Engineer: The binder covers a patch of its target where a helix carrying acidic side chains meets strand edges and several loops, one loop acidic and another rich in positive charge. The target is an AMP-binding enzyme from an unclassified Caballeronia, perhaps one domain of it. The binder is a 63-residue minibinder.

Target sequence: YDDHMFFLYGRSDDTLKIAGKRVGPTEIEDVVVSLQAVAEAAAVGIADPQKGHRLVVFVVFDEMSTEAQSDDYLSEQIKRIVRRKVGRAFAPSEVHVVGELPKTRSGKVMRRLIKRAYERQPLGDIASLENPSALCAIRALSRTD

Starting binder sequence: PISIRELYEIVKEIYIIAKYAYKRLRRMRFNGNFSEGERREYDFYNRLIWYLRRLLRRLRRLL

Predicted starting complex, target first:
């Protein structure tokens, strides 16, 4: 794996392991946000019985700069661009379009809370969470849409 | 005095410009060309587009 990319992300516990390969979630998110239709993105690793972890991407549609389009169309665009720009091993298993992502006051996406909510685990410390309503939608998705 | 619709359209134009700058900075980060000055710009635009989206959603409800 590219040491330059690892250095940019640091050795934080944010690093994703997908099929035995490492990737920083920001690397995936930067590619996804390059799409006109995407306002925000969060990449998380979700526990998977066969793969250990599978890549799941949550996105906010940019209704301010893009005409309405189906969630399925956007999902396929995202899978294609991640496969092309990041690598075939990192094509997302799932893409979910949500109204907002959970964030701190400074606008930092709280990936740990996304993962816990999606995996139906206790959330833990939510003191820095600016928008608790974002987690309700993510928790609802954990019922397999 | 400007109408709510005029204000919405002005803020929307600002958002589109800010989003372009934000996406350019994210692309630079992905390509490994990301100085400390560009990191500060990224933090600024990240907060700005977050607030502008909230403002635009609020203005839209008033239309």
């Amino acid at each position: 794996y590219d040491d330059h990319m690892f250095f940019l992300y640091g050795r934080s516990d944010d690093t994703l392991k997908i099929a035995g390969k490492r990737v920083g979630p920001t690397e995936i998110e930067d590619v996804v946000v390059s799409l006109q239709a995407v306002a925000e993105a969060a990449a998380v690793g979700i526990a998977d019985p066969q793969k250990g972890h599978r890549l799941v991407v949550f996105v906010v549609f940019d209704e301010m700069s893009t005409e309405a389009q189906s969630d399925d169309y956007l999902s396929e665009q995202i899978k294609r661009i991640v496969r092309r720009k990041v690598g075939r091993a990192f094509a997302p298993s799932e893409v979910h379009v949500v109204g907002e992502l959970p964030k701190t006051r400074s606008g930092k996406v709280m990936r740990r809370l996304i993962k816990r909510a999606y995996e139906r685990q206790p959330l833990g410390d939510i003191a820095s969470l600016e928008n608790p309503s974002a987690l309700c939608a993510i928790r609802a998705l954990s019922r397999t849409d | 005095p400007i109408s709510i619709r005029e204000l919405y359209e002005i803020v929307k134009e600002i958002y589109i410009i800010a989003k372009y700058a934000y996406k350019r900075l994210r692309r630079m980060r992905f390509n490994g060309n990301f100085s400390e000055g560009e990191r500060r710009e990224y933090d600024f635009y990240n907060r700005l587009i977050w607030y502008l989206r909230r403002l635009l959603r609020r203005l839209r409800r008033l239309l």

What holds them together at the start?

Analyst: Two binder helices. The structures are computed, and each effect we discuss comes from how a structure prediction model scores the interface, not from a measurement. In helix 1, binder R26 and R29 form salt bridges with target D30, K23 hydrogen-bonds to the target backbone at V33 and S34, F30 lies against E27 and V31, and Y15 and K19 both engage D62. In helix 2, W50 covers K103 and N131, N46 hydrogen-bonds to the backbone of G107, and R53 and R57 pair with the acidic loop at D62 and E63.

Engineer: Trial 1 is R26H, in the middle of helix 1. What happens?

Analyst: Predicted binding is much weaker, so the starting design remains the incumbent. R26 rests on D30 and V33 and pairs with D30's charge. With H26 the model no longer settles on a pose it trusts, so there are no new contacts to read. A likely reason is that histidine, mostly neutral, answers an acidic residue less well than arginine.

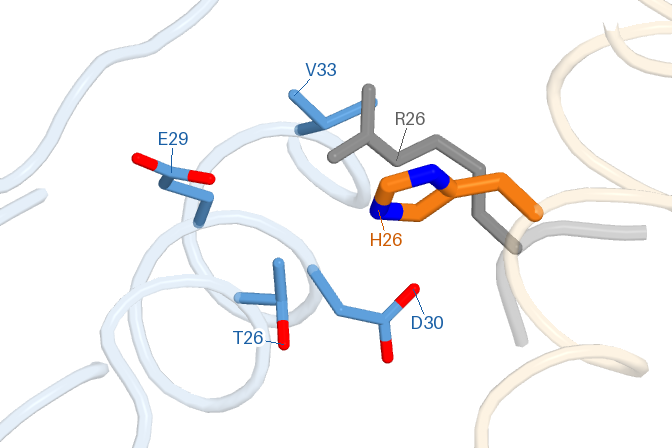
Close-up of R26H near target T26, E29, D30 and V33, with the old side chain in gray, the new one in orange and target residues in blue. Dashes in these pictures mark polar contacts in a single prediction; some don't hold up in repeat predictions, and the text doesn't count them.

Engineer: Trial 2 pairs Y15V with R26K, both in helix 1.

Analyst: Much weaker predicted binding again, and the incumbent stays. Y15 hydrogen-bonds to D62 and lies against D62 and M64; valine has no polar group to replace that bond. Lysine keeps the positive charge at 26, so loss of charge cannot explain this result. The complex has no reliable modelled pose, and the pair cannot be separated.

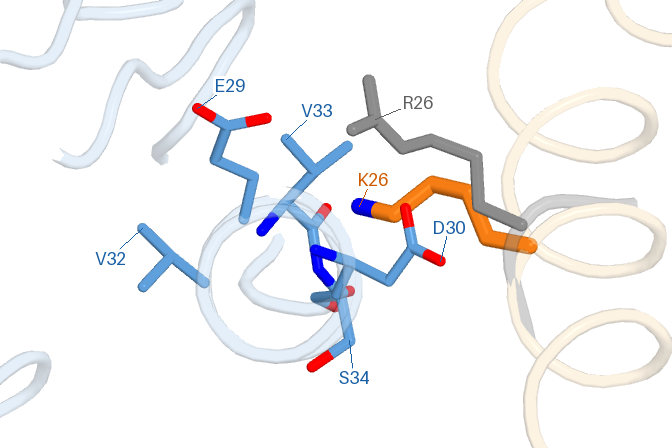
Close-up of R26K, laid onto the earlier design's pose, with target E29, D30, V32, V33 and S34.

Engineer: Trial 3 combines Y22I and K23F, neighbors in helix 1.

Analyst: The prediction is for much weaker binding, and both substitutions are dropped. Y22 only grazes V33, while K23's side chain hydrogen-bonds to the backbone of V33 and S34. Phenylalanine cannot make those bonds, which may be the larger loss, though the trial doesn't isolate it. Once more, the pose is uncertain.

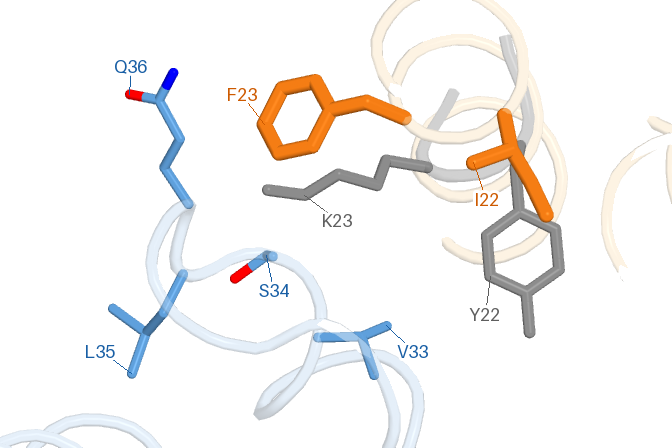
Close-up of K23F and Y22I beside target V33, S34, L35 and Q36.

Engineer: Trial 4 returns to two earlier positions with Y15H and R26N.

Analyst: Predicted binding is much weaker; the incumbent is unchanged. Asparagine is neutral, so the charge pairing with D30 goes, and Y15's contacts with D62 and M64 are disturbed at the same time. No dependable pose emerges, and the blame can't be divided.

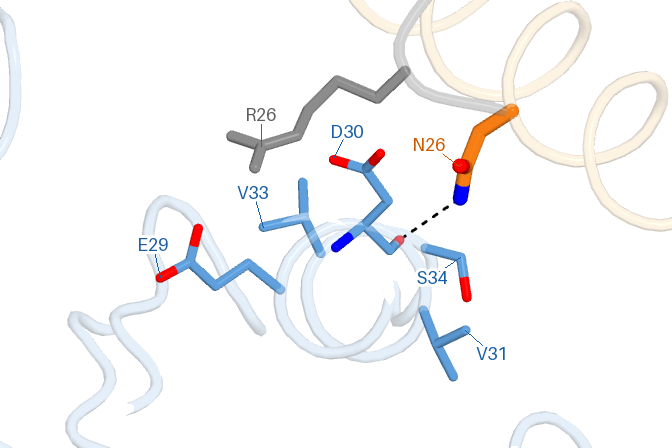
Close-up of R26N with target E29, D30, V31, V33 and S34.

Engineer: Trial 5 moves to helix 2: W50I with R60N.

Analyst: That pair makes predicted binding much weaker, and neither is kept. W50 spreads over K103 and N131, whereas R60 only brushes E63 and M64. Isoleucine is smaller and lacks the aromatic ring, a plausible cause, but R60N also removes a positive charge near E63. The model offers no trustworthy pose to decide between them.

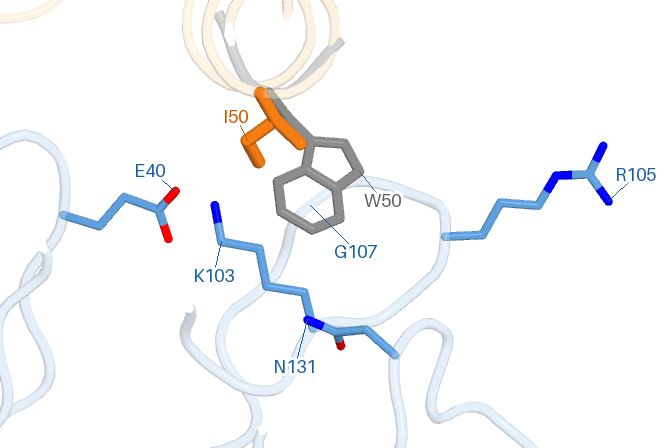
Close-up of W50I, laid onto the earlier design's pose, with target E40, K103, R105, G107 and N131.

Engineer: Trial 6 has one substitution in each helix: R29E and R47N.

Analyst: Binding is predicted to be much weaker, so the incumbent holds. R29 forms a salt bridge with D30, and R47 sits against S106. Glutamate at 29 would set negative against negative, which probably hurts, but R47N came along and the pose is unreliable.

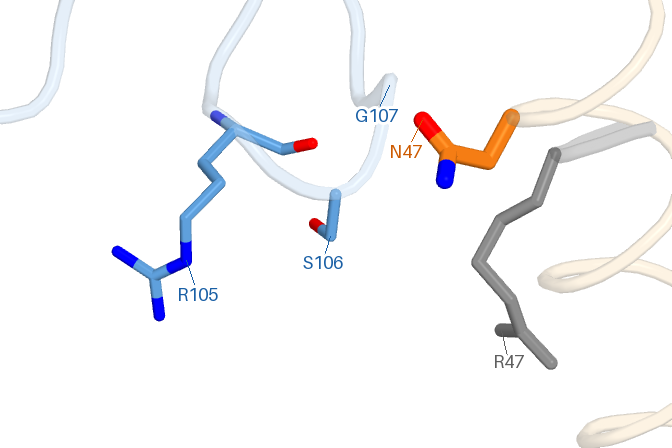
Close-up of R47N with target R105, S106 and G107.

Engineer: Trial 7 tries Y22Q and K23L.

Analyst: Much weaker, by prediction, and not carried forward. Leucine, like the phenylalanine of trial 3, cannot hydrogen-bond through its side chain to the backbone of V33 and S34. Y22 changes here too, so K23's role is suggested rather than isolated. No confident arrangement is modelled.

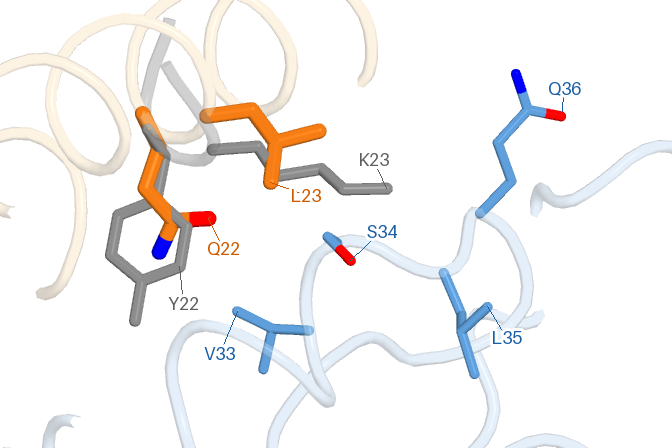
Close-up of K23L and Y22Q with target V33, S34, L35 and Q36.

Engineer: Trial 8 is R54N alone, in helix 2.

Analyst: Predicted binding is weaker, though the drop is smaller than in the earlier trials, and the incumbent stays. R54 makes only slight contact with E130, and N54 makes no lasting contact. Losing a positive charge near an acidic residue may matter, even though R53 gains a salt bridge with E40.

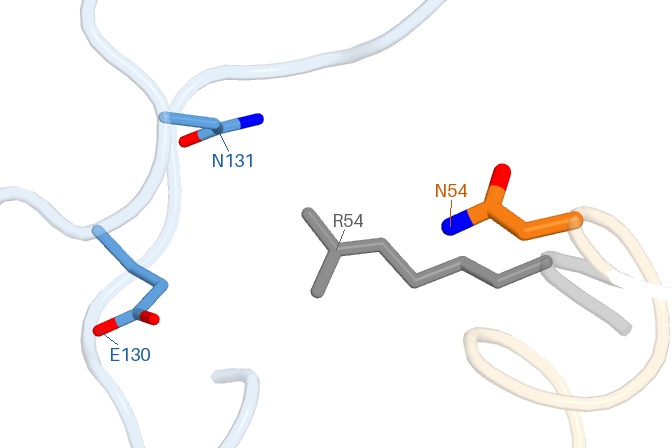
Close-up of R54N with target E130 and N131.

Engineer: Trial 9 is N31E, toward the end of helix 1.

Analyst: This one gives stronger predicted binding, and N31E enters the incumbent. Neither N31 nor E31 holds a steady contact with the target. Elsewhere, F30 now also lies against K85, and R53 pairs with E40. The contacts don't show how residue 31 brings that about.

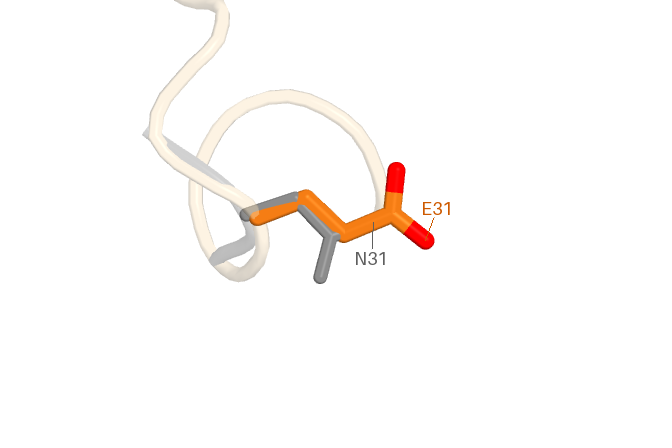
Close-up of N31E, with no target residue close enough to be drawn.

Engineer: On that new incumbent, trial 10 makes N46R in helix 2.

Analyst: Predicted binding becomes much weaker, so N46 stays. Its side chain hydrogen-bonds to the backbone of G107. Arginine is larger and brings positive charge toward a loop that already holds K103, R105 and K108, a likely poor match. The model finds no firm pose for it.

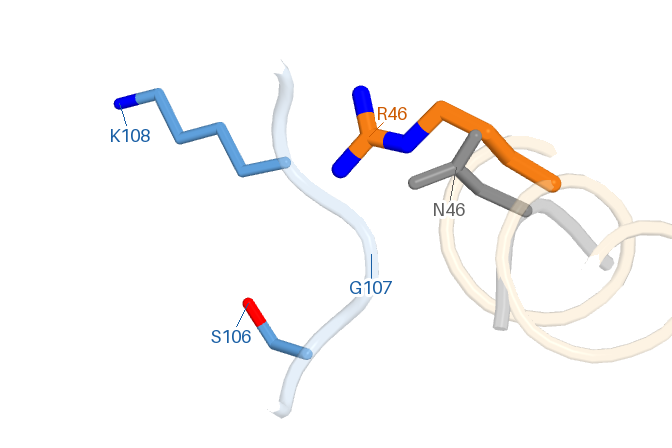
Close-up of N46R with target S106, G107 and K108.

Engineer: Trial 11 joins Y22I and R60W.

Analyst: Much weaker in the prediction; the incumbent stands. Y22 lightly touches V33 and A39, and R60 lightly touches E63 and M64. Tryptophan gives up the positive charge near E63, which may contribute, but Y22I changes alongside it and the pose can't be trusted.

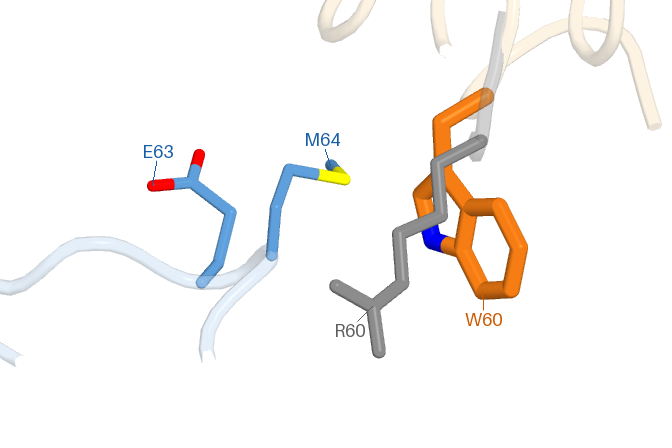
Close-up of R60W with target E63 and M64.

Engineer: Trial 12 tests I16L in helix 1 with R47L in helix 2.

Analyst: Predicted binding is stronger, and both substitutions are carried forward. L16 now rests on S65, where I16 had no steady contact. L47 keeps the contact with S106 that R47 had, without placing a positive charge near R105, which may help. R53 loses its salt bridge with E40, so the gain isn't uniform, and the two changes share the credit.

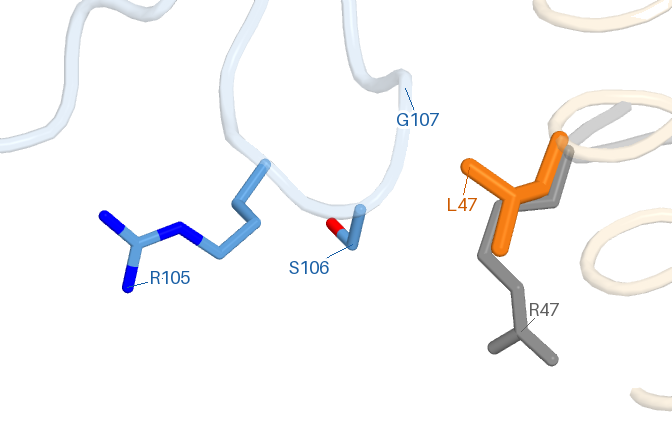
Close-up of R47L with target R105, S106 and G107.

Engineer: Trial 13 goes back to helix 1 with I17E and K19M.

Analyst: The pair yields stronger predicted binding and joins the incumbent. K19 gives up its salt bridge with D62 and its hydrogen bonds to S65 and the backbone of Q36; M19 lies against A39 instead, a sensible match of nonpolar groups. E17 touches nothing steadily. K23 now hydrogen-bonds to the backbone of V33, L35 and Q36, though it lets go of S34. Which substitution matters more is unknown.

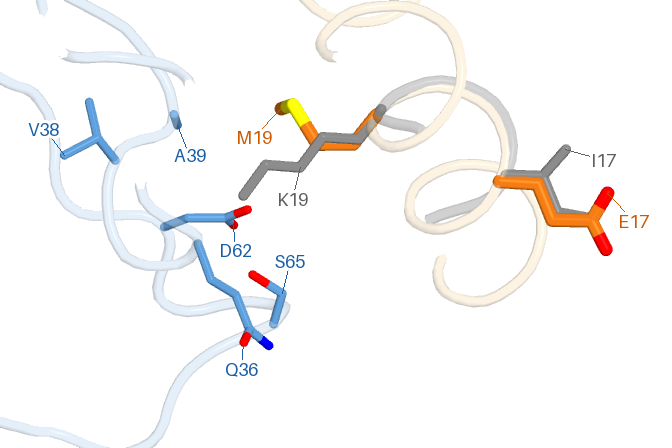
Close-up of K19M and I17E with target Q36, V38, A39, D62 and S65.

Engineer: Trial 14 is I10R, near the start of helix 1.

Analyst: No real change in predicted binding, so I10 is retained. Neither side chain makes steady contact with the target, which fits the flat result.

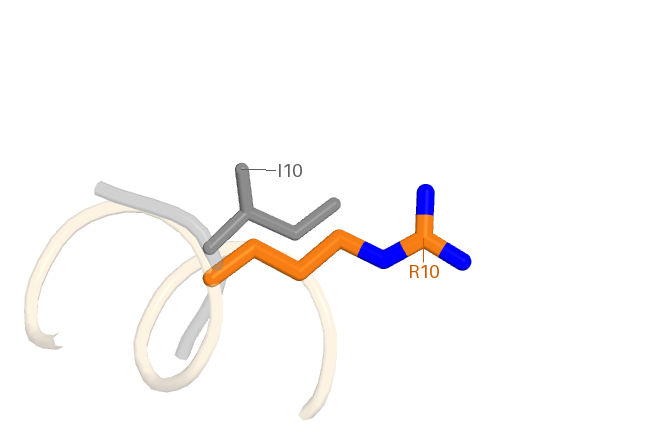
Close-up of I10R, with no target residue close enough to be drawn.

Engineer: Trial 15 puts K12R in helix 1 together with N46R.

Analyst: Predicted binding is much weaker, and the incumbent stays. This time there are contacts to read: R12 hydrogen-bonds to the backbone of M64, while R46 bonds to the backbone of S106 and lies against G107 and K108. Yet K23 loses its bond to Q36, R26 its contact with D30's surface, and F30 its contact with K85. Positive R46 beside K108 is again a plausible problem, matching trial 10.

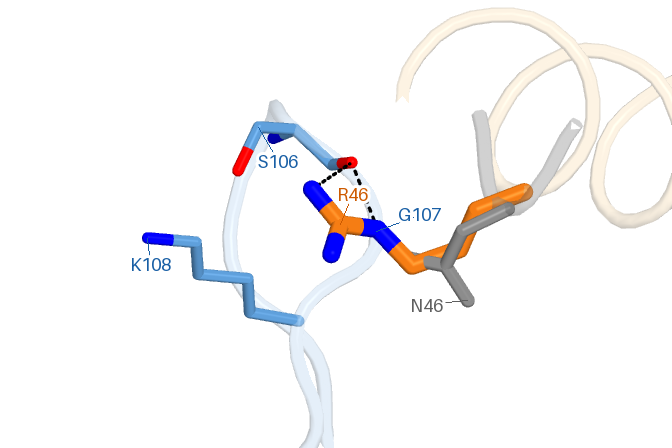
Close-up of N46R with target S106, G107 and K108.

Engineer: Trial 16 revisits two positions at once, R26H and N46R.

Analyst: Much weaker predicted binding, and neither is adopted. H26 hydrogen-bonds to the backbone of D30 and touches D30, V33 and S34, but the salt bridge is gone. R46 finds no steady partner. L16, M19 and Y22 pick up contacts that evidently don't compensate. Both substitutions also did badly alone.

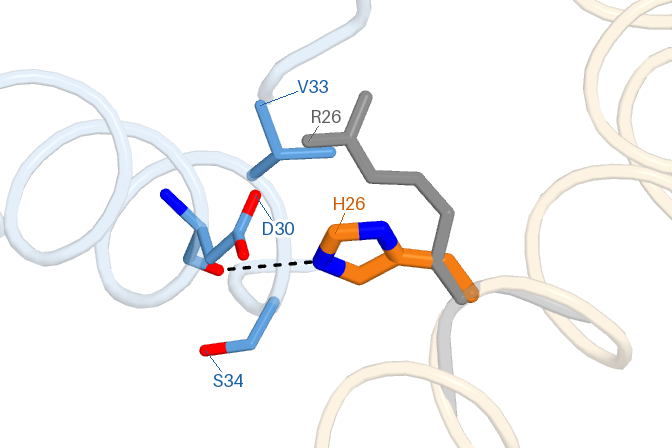
Close-up of R26H, with the old binder laid onto the new pose, and target D30, V33 and S34.

Engineer: So which design stands at the end?

Analyst: The incumbent from trial 13, carrying N31E, I16L, R47L, I17E and K19M. Its predicted binding is much stronger than the starting design's, and its modelled interface is confident. Whether it binds in reality is unknown.

Final binder sequence: PISIRELYEIVKEIYLEAMYAYKRLRRMRFEGNFSEGERREYDFYNLLIWYLRRLLRRLRRLL

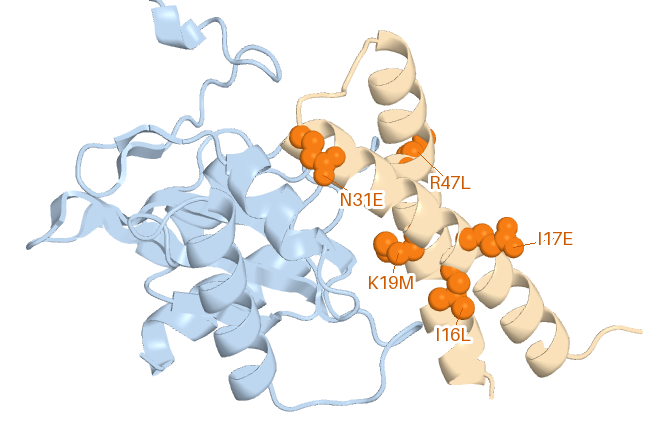
The whole final complex, target in pale blue and binder in pale orange, with the side chains that differ from the start shown as orange spheres.

Engineer: What does this target want from a binder?

Analyst: The predictions favor arginine at binder position 26, facing D30: histidine fails there even alone, and lysine and asparagine fail in company. R29 supports the same acidic spot, and a negative charge there looks unwise. At 23 they favor a long side chain that can hydrogen-bond to the exposed backbone from V33 to V38; both greasy replacements fail, though always with a change at Y22. Y15, beside D62 and M64, and the broad aromatic W50, over K103 and G107, look worth keeping, but neither was tested alone.

Position 46 wants something small and polar by G107; arginine fails there every time, including alone. Nearby, leucine at 47 suits S106, and methionine at 19 suits A39, each credited only jointly with its partner. Arginines at 53 and 57 answer the acidic E40, D62 and E63, though neither was varied, and R54 helps modestly near E130. Above all, avoid adding positive charge by the K103 to K108 loop or removing it opposite D30. Away from the contacts, substitutions can be neutral, like I10R, or helpful for reasons the contacts don't reveal, like N31E.